User: The target is a rhodanese domain-containing protein from Lactobacillales. What site does this 90-residue minibinder cover?

Target sequence: MYNSVTTKEFMALAEKEPLDVLDLRDPDFVDSFDLLENSKVTRIPLTQLPNRLSQLDKGKTYYLFTEFGGRSKTMAQFLRNKGFQVANVIGGTSAYRRYVAS

Starting binder: MNIKESMIEMGKAIKGISPKELEKIAEKQQKVAEKYGLKDLDELYEFLRKNRKKYKEDYEMIQEIKDPNTPAENKAIYLIFIMEELEESQ

Predicted structure:
């Protein structure tokens, strides 16, 4: 099972309370991106995430970003199988940037 | 071992996976491997190495799969990510 959210849904949730974000993008090819005020960003590249699960808190819900939304659905399933609460953000940081710029 | 057999071998370590679900994943991966003409993990490695500019993350992940210290569950997850990327590339 999954929970995926659109950028619009993510933004609506973030307006109500601080959200925990998991940024899975390759650090060599990413810029920083700005999220709504109070969101907390943890940056763990997808290639390292299976090795860094101890950095994540099972008591938190993480909103997963990739650059374009790819692979985050499979990673979300992997994390759920490990006992984490996660939601994939459809379209990733690219969709987020387009949404906030429009 | 072909890609399907490798996936089944490593994927037994995925917590909570049923043999039926693992078989479905491995069959899908084998079809992708056949479209790319890739016989096994060694050929997948060479493909990603030669195309590492396009597949930088996948090349990093296949190196983890070849590392004997990487847990089998992690190897299985990395193979899933790699084969999904190949399937989505056109």
């Amino acid at each position: 099972m999954y929970n995926s959210v659109t950028t619009k849904e993510f933004m609506a949730l973030a307006e109500k309370e601080p959200l925990d974000v998991l940024d899975l993008r390759d650090p060599d090819f990413v810029d920083s991106f700005d999220l709504l005020e109070n969101s907390k960003v943890t940056r763990i590249p997808l290639t390292q995430l299976p090795n860094r699960l101890s950095q994540l808190d099972k008591g938190k819900t993480y909103y997963l970003f990739t650059e374009f939304g790819g692979r985050s659905k499979t990673m979300a399933q992997f994390l759920r199988n490990k006992g984490f609460q996660v939601a994939n953000v459809i379209g990733g940081t690219s969709a987020y940037r387009r949404y906030v710029a429009s | 071992m072909n890609i399907k057999e490798s996936m089944i071998e490593m994927g037994k370590a995925i917590k909570g996976i049923s043999p039926k679900e693992l078989e479905k994943i491995a069959e899908k991966q084998q079809k992708v491997a056949e479209k790319y003409g890739l016989k096994d993990l060694d050929e997948l490695y060479e493909f990603l190495r030669k195309n590492r500019k396009k597949y930088k993350e996948d090349y990093e992940m296949i190196q983890e799969i070849k590392d004997p210290n990487t847990p089998a569950e992690n190897k299985a997850i990395y193979l899933i990510f790699i084969m999904e990327e190949l399937e989505e590339s056109q």

Advisor: The site is mostly helical. The target's L46, T47, P50, T74, M75 and F78 offer surfaces for packing, alongside polar N51 and N81 and positive R71 and K82. Loops add L24 and the acidic D26 and D28. The binder meets them with helices 4 and 5. Every structure and outcome here is predicted, and none is measured.

User: What does the swap E84Q do to the binder?

Advisor: It ranks higher than the start and becomes the working design. On helix 5, E84 hydrogen-bonds to target T74, whereas Q84 only grazes it, but binder F81 gains a backbone hydrogen bond to target R71. Removing the charge may let the helix settle differently.

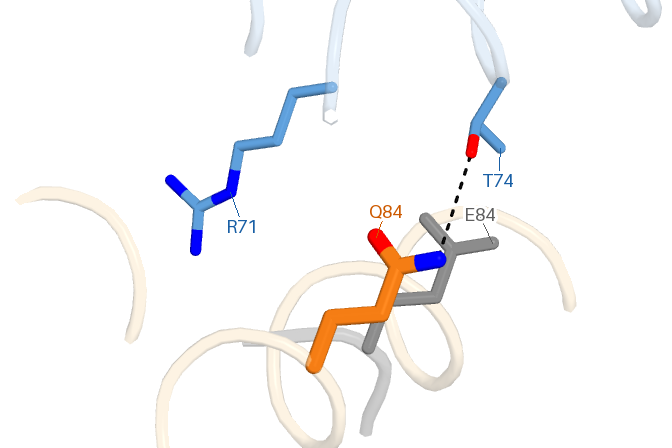
E84Q is shown near target R71 and T74, with the old side chain gray, the new one orange and target residues blue. Dashes in these pictures mark polar contacts in a single prediction; the text goes by what most predictions agree on, which may be fewer bonds.

User: And Y78M, on the same helix?

Advisor: Predicted binding is sharply reduced. Y78 rests against target T47 and P50 and hydrogen-bonds to the T47 backbone. With methionine, the binder has no reliable placement, which suggests that a flexible chain cannot stand in for the broad ring.

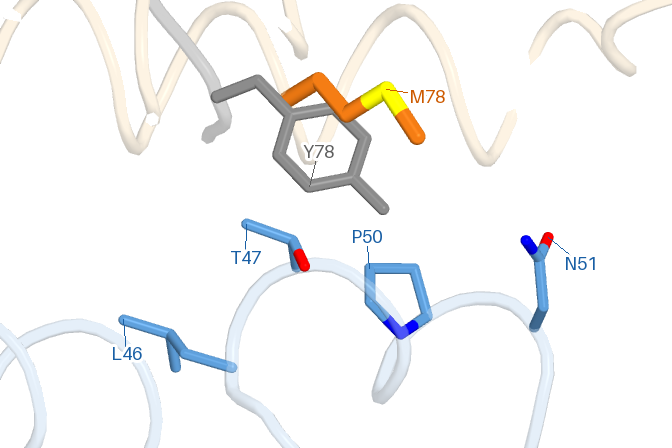
Y78M is shown with target L46, T47, P50 and N51.

User: How does M61I fare?

Advisor: It ranks far lower. M61, on helix 4, lies against target T47, and the variant cannot be docked with confidence. Isoleucine is also hydrophobic, but it branches next to the backbone and may fit poorly where methionine can bend.

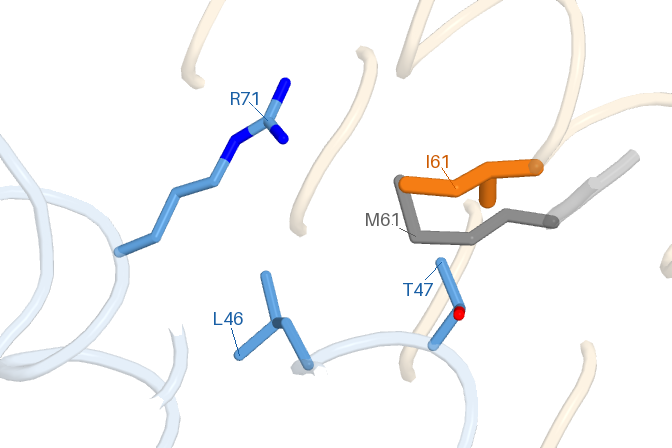
M61I is shown with target L46, T47 and R71.

User: What about F81D?

Advisor: Predicted binding is improved, and the swap joins the working design. F81, on helix 5, touches target L46, R71, T74 and M75. Aspartate keeps the T74 contact and forms a salt bridge with R71. Meanwhile binder M61 reaches target L46, and binder E64 gains hydrogen bonds to target Q48 and N51. Together these plausibly outweigh the lost ring.

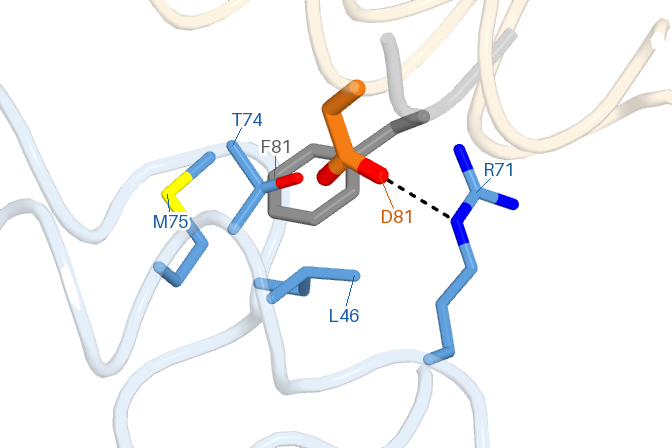
F81D is shown with target L46, R71, T74 and M75.

User: What happens with E73D?

Advisor: It brings a large predicted loss. E73, on helix 5, leans on target F78 and forms a salt bridge with K82. Aspartate has the same charge and is one carbon shorter, yet no dependable complex emerges. Reach may matter in this particular design.

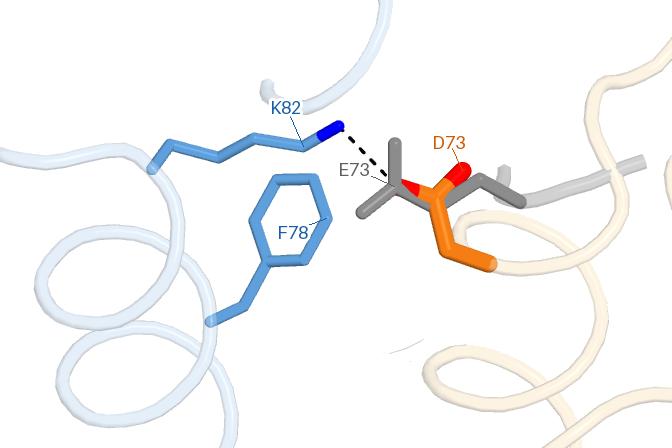
E73D is shown with target F78 and K82.

User: And E85I?

Advisor: This variant ranks far below the working design. E85, on helix 5, lies along target R71 and pairs with its charge. Isoleucine cannot make that salt bridge, a likely reason the binder's position becomes uncertain.

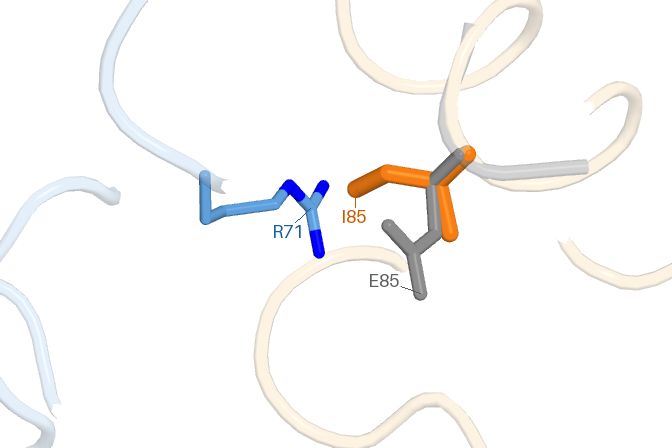
E85I is overlaid on the earlier design's pose, with target R71.

User: What do E60K and Y78Q do together?

Advisor: Predicted binding is greatly reduced, with no trustworthy pose. E60, on helix 4, hydrogen-bonds to target T47. Binder Y78 covers target T47, P50 and M75 and hydrogen-bonds to N51 and the T47 backbone. Reversing the charge or removing the ring could each be responsible.

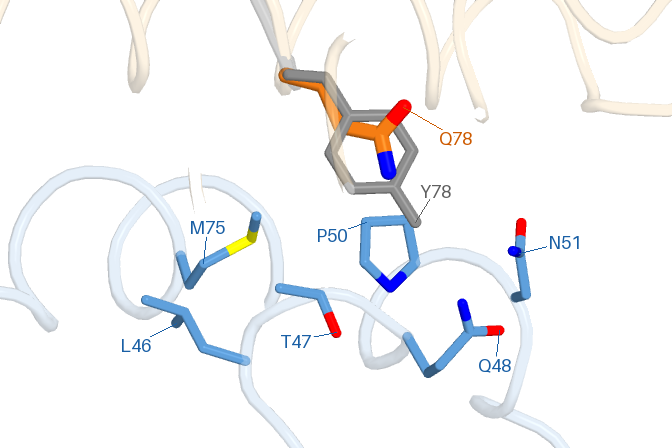
Y78Q is overlaid on the earlier design's pose, with target T47, P50, N51 and M75.

User: How about I14M?

Advisor: It ranks lower. The residue sits in a binder loop, and neither isoleucine nor methionine makes a consistent contact with the target, so the contacts do not explain the loss.

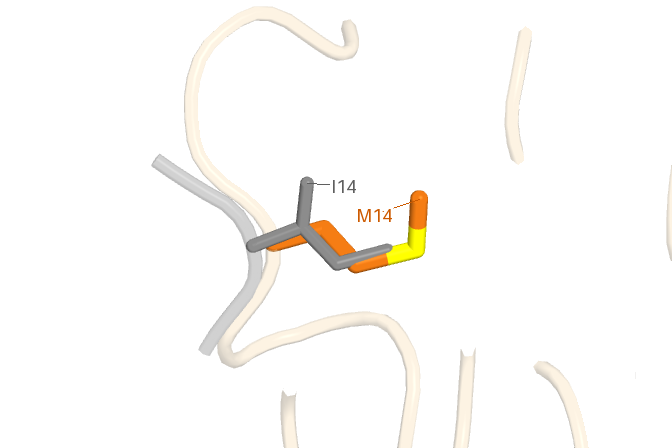
I14M is shown with no target residue close enough to draw.

User: What comes of K15H, M61Q and Y78T?

Advisor: The result is a large predicted loss, and the binder finds no convincing placement. Loop residue K15 has no steady contact to lose, but M61 packs against target L46 and T47, and Y78 against T47, P50 and M75. Making both polar probably erodes that packing, though the three effects cannot be separated.

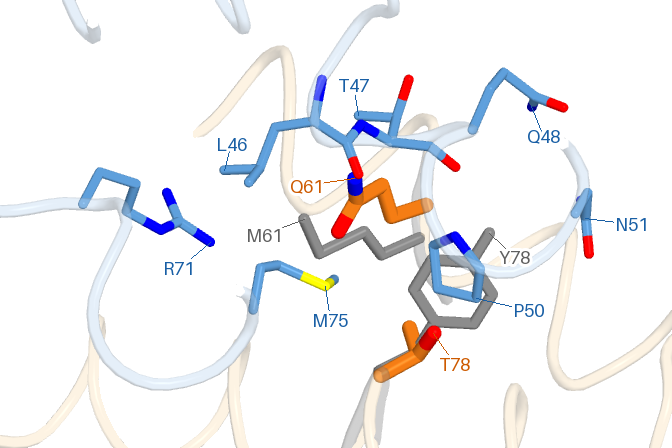
Y78T and M61Q are overlaid on the earlier design's pose, with target L46, T47, P50 and M75.

User: And K15Y alone?

Advisor: Predicted binding is essentially unchanged, so K15 stays. Tyrosine brushes target N81 and K82 where lysine has no regular partner, but so light a touch seems to add little.

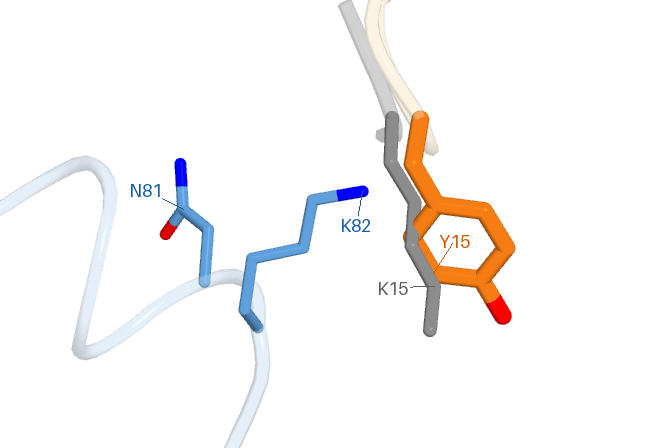
K15Y is shown with target N81 and K82.

User: How does E60I with I82M compare?

Advisor: It ranks much lower. I60 still packs against target T47 but cannot hydrogen-bond to it as glutamate does. Binder E64 also loses its hydrogen bonds to target Q48 and N51, and binder N74 its bond to the target's P50 backbone. Position 82, on helix 5, only skims target R71 either way. The lost polar contacts are a plausible cause, but neither swap is isolated.

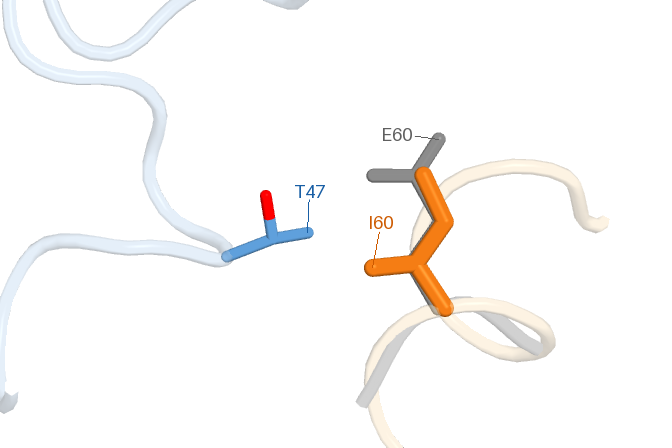
E60I is shown with target T47.

User: What about K56A with E64Q?

Advisor: Predicted binding is strongly reduced by this pair on helix 4. Alanine gives up K56's salt bridges to target D26 and D28, while Q64 trades hydrogen bonds with target Q48 and N51 for one to the T47 backbone. Binder N74 and Y78 lose bonds to target P50 and N51, respectively. Leaving the acidic loop unpaired may be part of the cost.

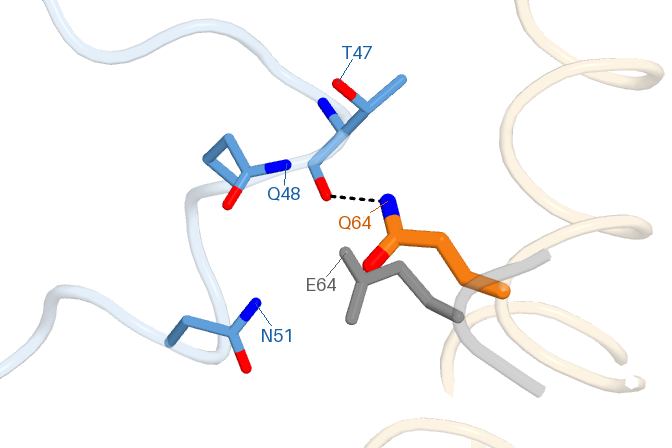
E64Q is shown with target T47, Q48 and N51.

User: And E73D combined with D81L?

Advisor: The pair ranks higher, and both enter the working design. D73 keeps the salt bridge to target K82 but stops packing against F78. L81 exchanges aspartate's salt bridge for packing against target L46, R71 and T74, plus a backbone hydrogen bond to R71. Elsewhere, binder E57 meets target D26, while binder M61, E64 and N74 lose contacts with L46, Q48 and P50, respectively. Since E73D alone ranks far lower, leucine appears to supply the gain or make the shorter acid acceptable.

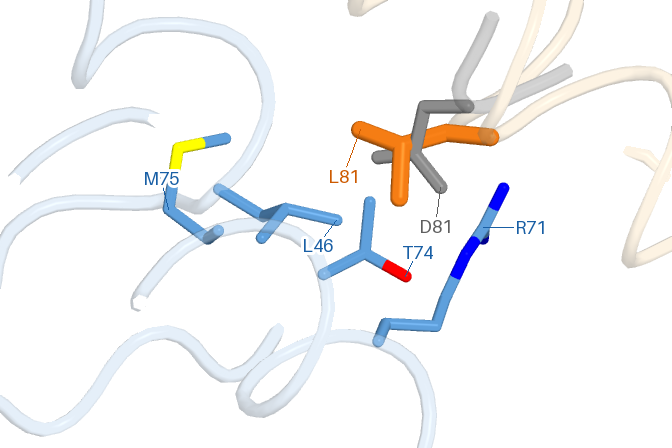
D81L is shown with target L46, R71, T74 and M75.

User: What do I14M, I77L and Y78W do?

Advisor: They give a predicted gain, and all are carried forward. On helix 5, L77 adds target M75 to the F78 contact that isoleucine makes. W78 lacks tyrosine's hydrogen bond but spreads over target L46 as well as T47 and P50. M14 merely shifts a faint contact from target N81 to F78. Binder D73 regains target F78, while binder E57 and L81 stop packing against D26 and L46. Broader hydrophobic coverage may explain the result, though no single swap can take the credit.

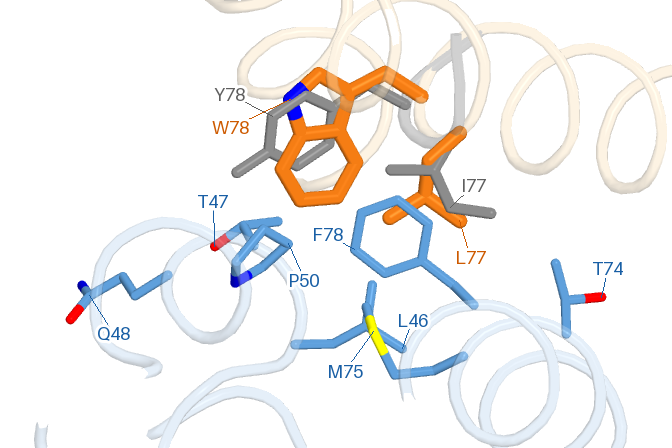
Y78W and I77L are shown with target L46, T47, P50, M75 and F78.

User: How do G16N, K56E and E60R fare?

Advisor: The variant ranks far lower. K56's salt bridges give way to a glutamate close to the like charge of target D26. R60 loses glutamate's hydrogen bond to target T47, only grazing it and D26, and binder D73 slips off target F78. Loop position 16 stays in faint contact with target N81. The charge reversals are the likelier causes.

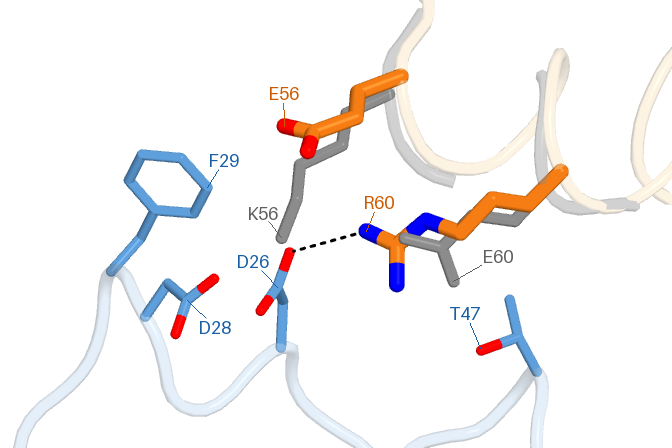
K56E and E60R are shown with target D26, D28, F29 and T47.

User: What does M61Q do by itself?

Advisor: It causes a large predicted loss. Glutamine keeps the packing against target T47 and adds a hydrogen bond to its backbone, while binder I80 and L81 pick up target T74 and L46. However, binder K56 loses its salt bridges to D26 and D28, and binder E57 its bridge to R71. Methionine may hold helix 4 where those charges can pair.

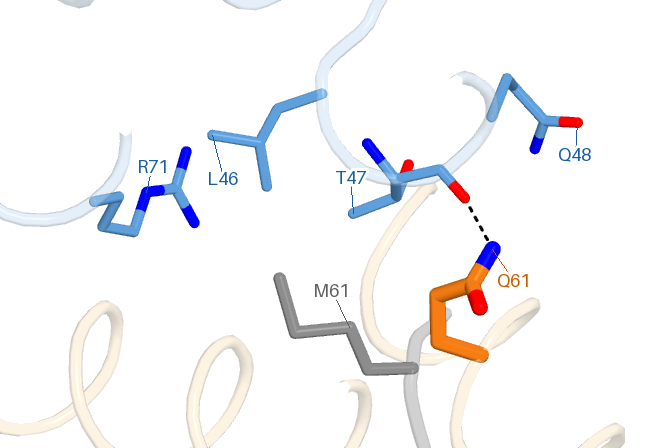
M61Q is shown with target L46, T47, Q48 and R71.

User: And K15Q?

Advisor: It ranks about level, and the working design keeps lysine. K15 now hydrogen-bonds to target N81 through its backbone, which glutamine can do equally well. The added packing of Q15 against N81 makes no evident difference.

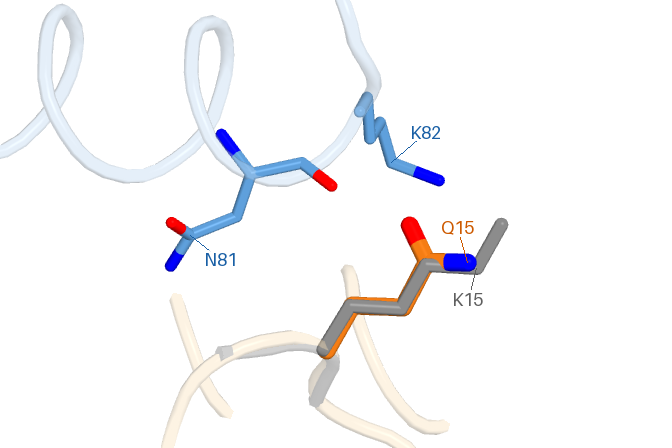
K15Q is shown with target N81 and K82.

User: What about M61F, L77F and Q84M?

Advisor: Predicted binding is much reduced. F61 touches target L46 as well as T47. F77 keeps target F78 but leaves M75 for Q77 and N81, and M84 replaces the hydrogen bond Q84 now makes to target T74 with packing against G70. Binder W78 moves from target T47 toward M75, and binder N74 replaces D73 against F78. The bulkier rings may push the helices out of position, though the lost hydrogen bond could also count.

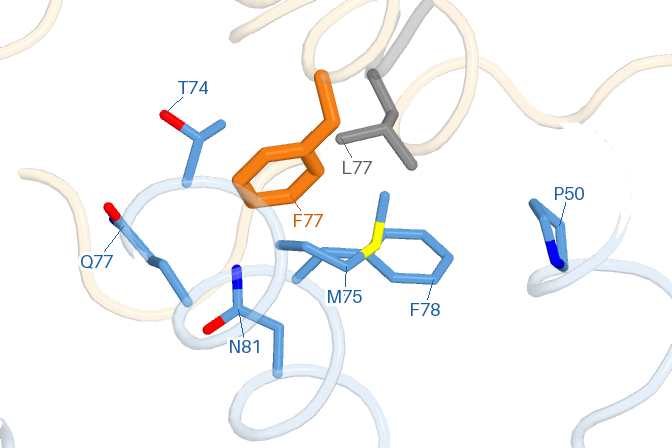
Binder L77F is shown with target M75, Q77, F78 and N81.

User: Which design ranks highest overall?

Advisor: It carries I14M, E73D, I77L, Y78W, F81L and E84Q, ranks far above the start, and has a confidently predicted interface.

Its sequence: MNIKESMIEMGKAMKGISPKELEKIAEKQQKVAEKYGLKDLDELYEFLRKNRKKYKEDYEMIQEIKDPNTPADNKALWLILIMQELEESQ

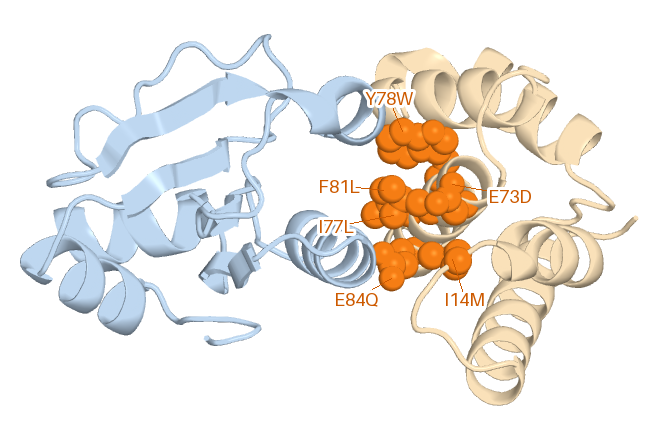
The final complex is shown with the target pale blue, the binder pale orange and side chains that differ from the start as orange spheres.

User: What does this target want from a binder?

Advisor: The predictions favor a hydrophobic center bordered by matched charges. In the center, they favor an aromatic ring at binder position 78 over target T47 and P50, methionine at 61 against T47, and an aliphatic residue at 77 against F78. At 81, aspartate outranks phenylalanine, and leucine accompanied by D73 does better still.

Around that center, the preferred pairings are binder K56 with target D26 and D28, binder E57, D58 and E85 with target R71, and an acid at 73 with target K82. Binder E60 and Q84 supply hydrogen bonds to target T47 and T74. Loop position 15 tolerates tyrosine or glutamine without a gain.

The predictions argue against losing the ring at 78, replacing M61, removing the charge at 85, or shortening E73 while D81 is present. Changes to K56 and E60, and phenylalanine at 77, also look unfavorable, though that evidence comes only from combined swaps.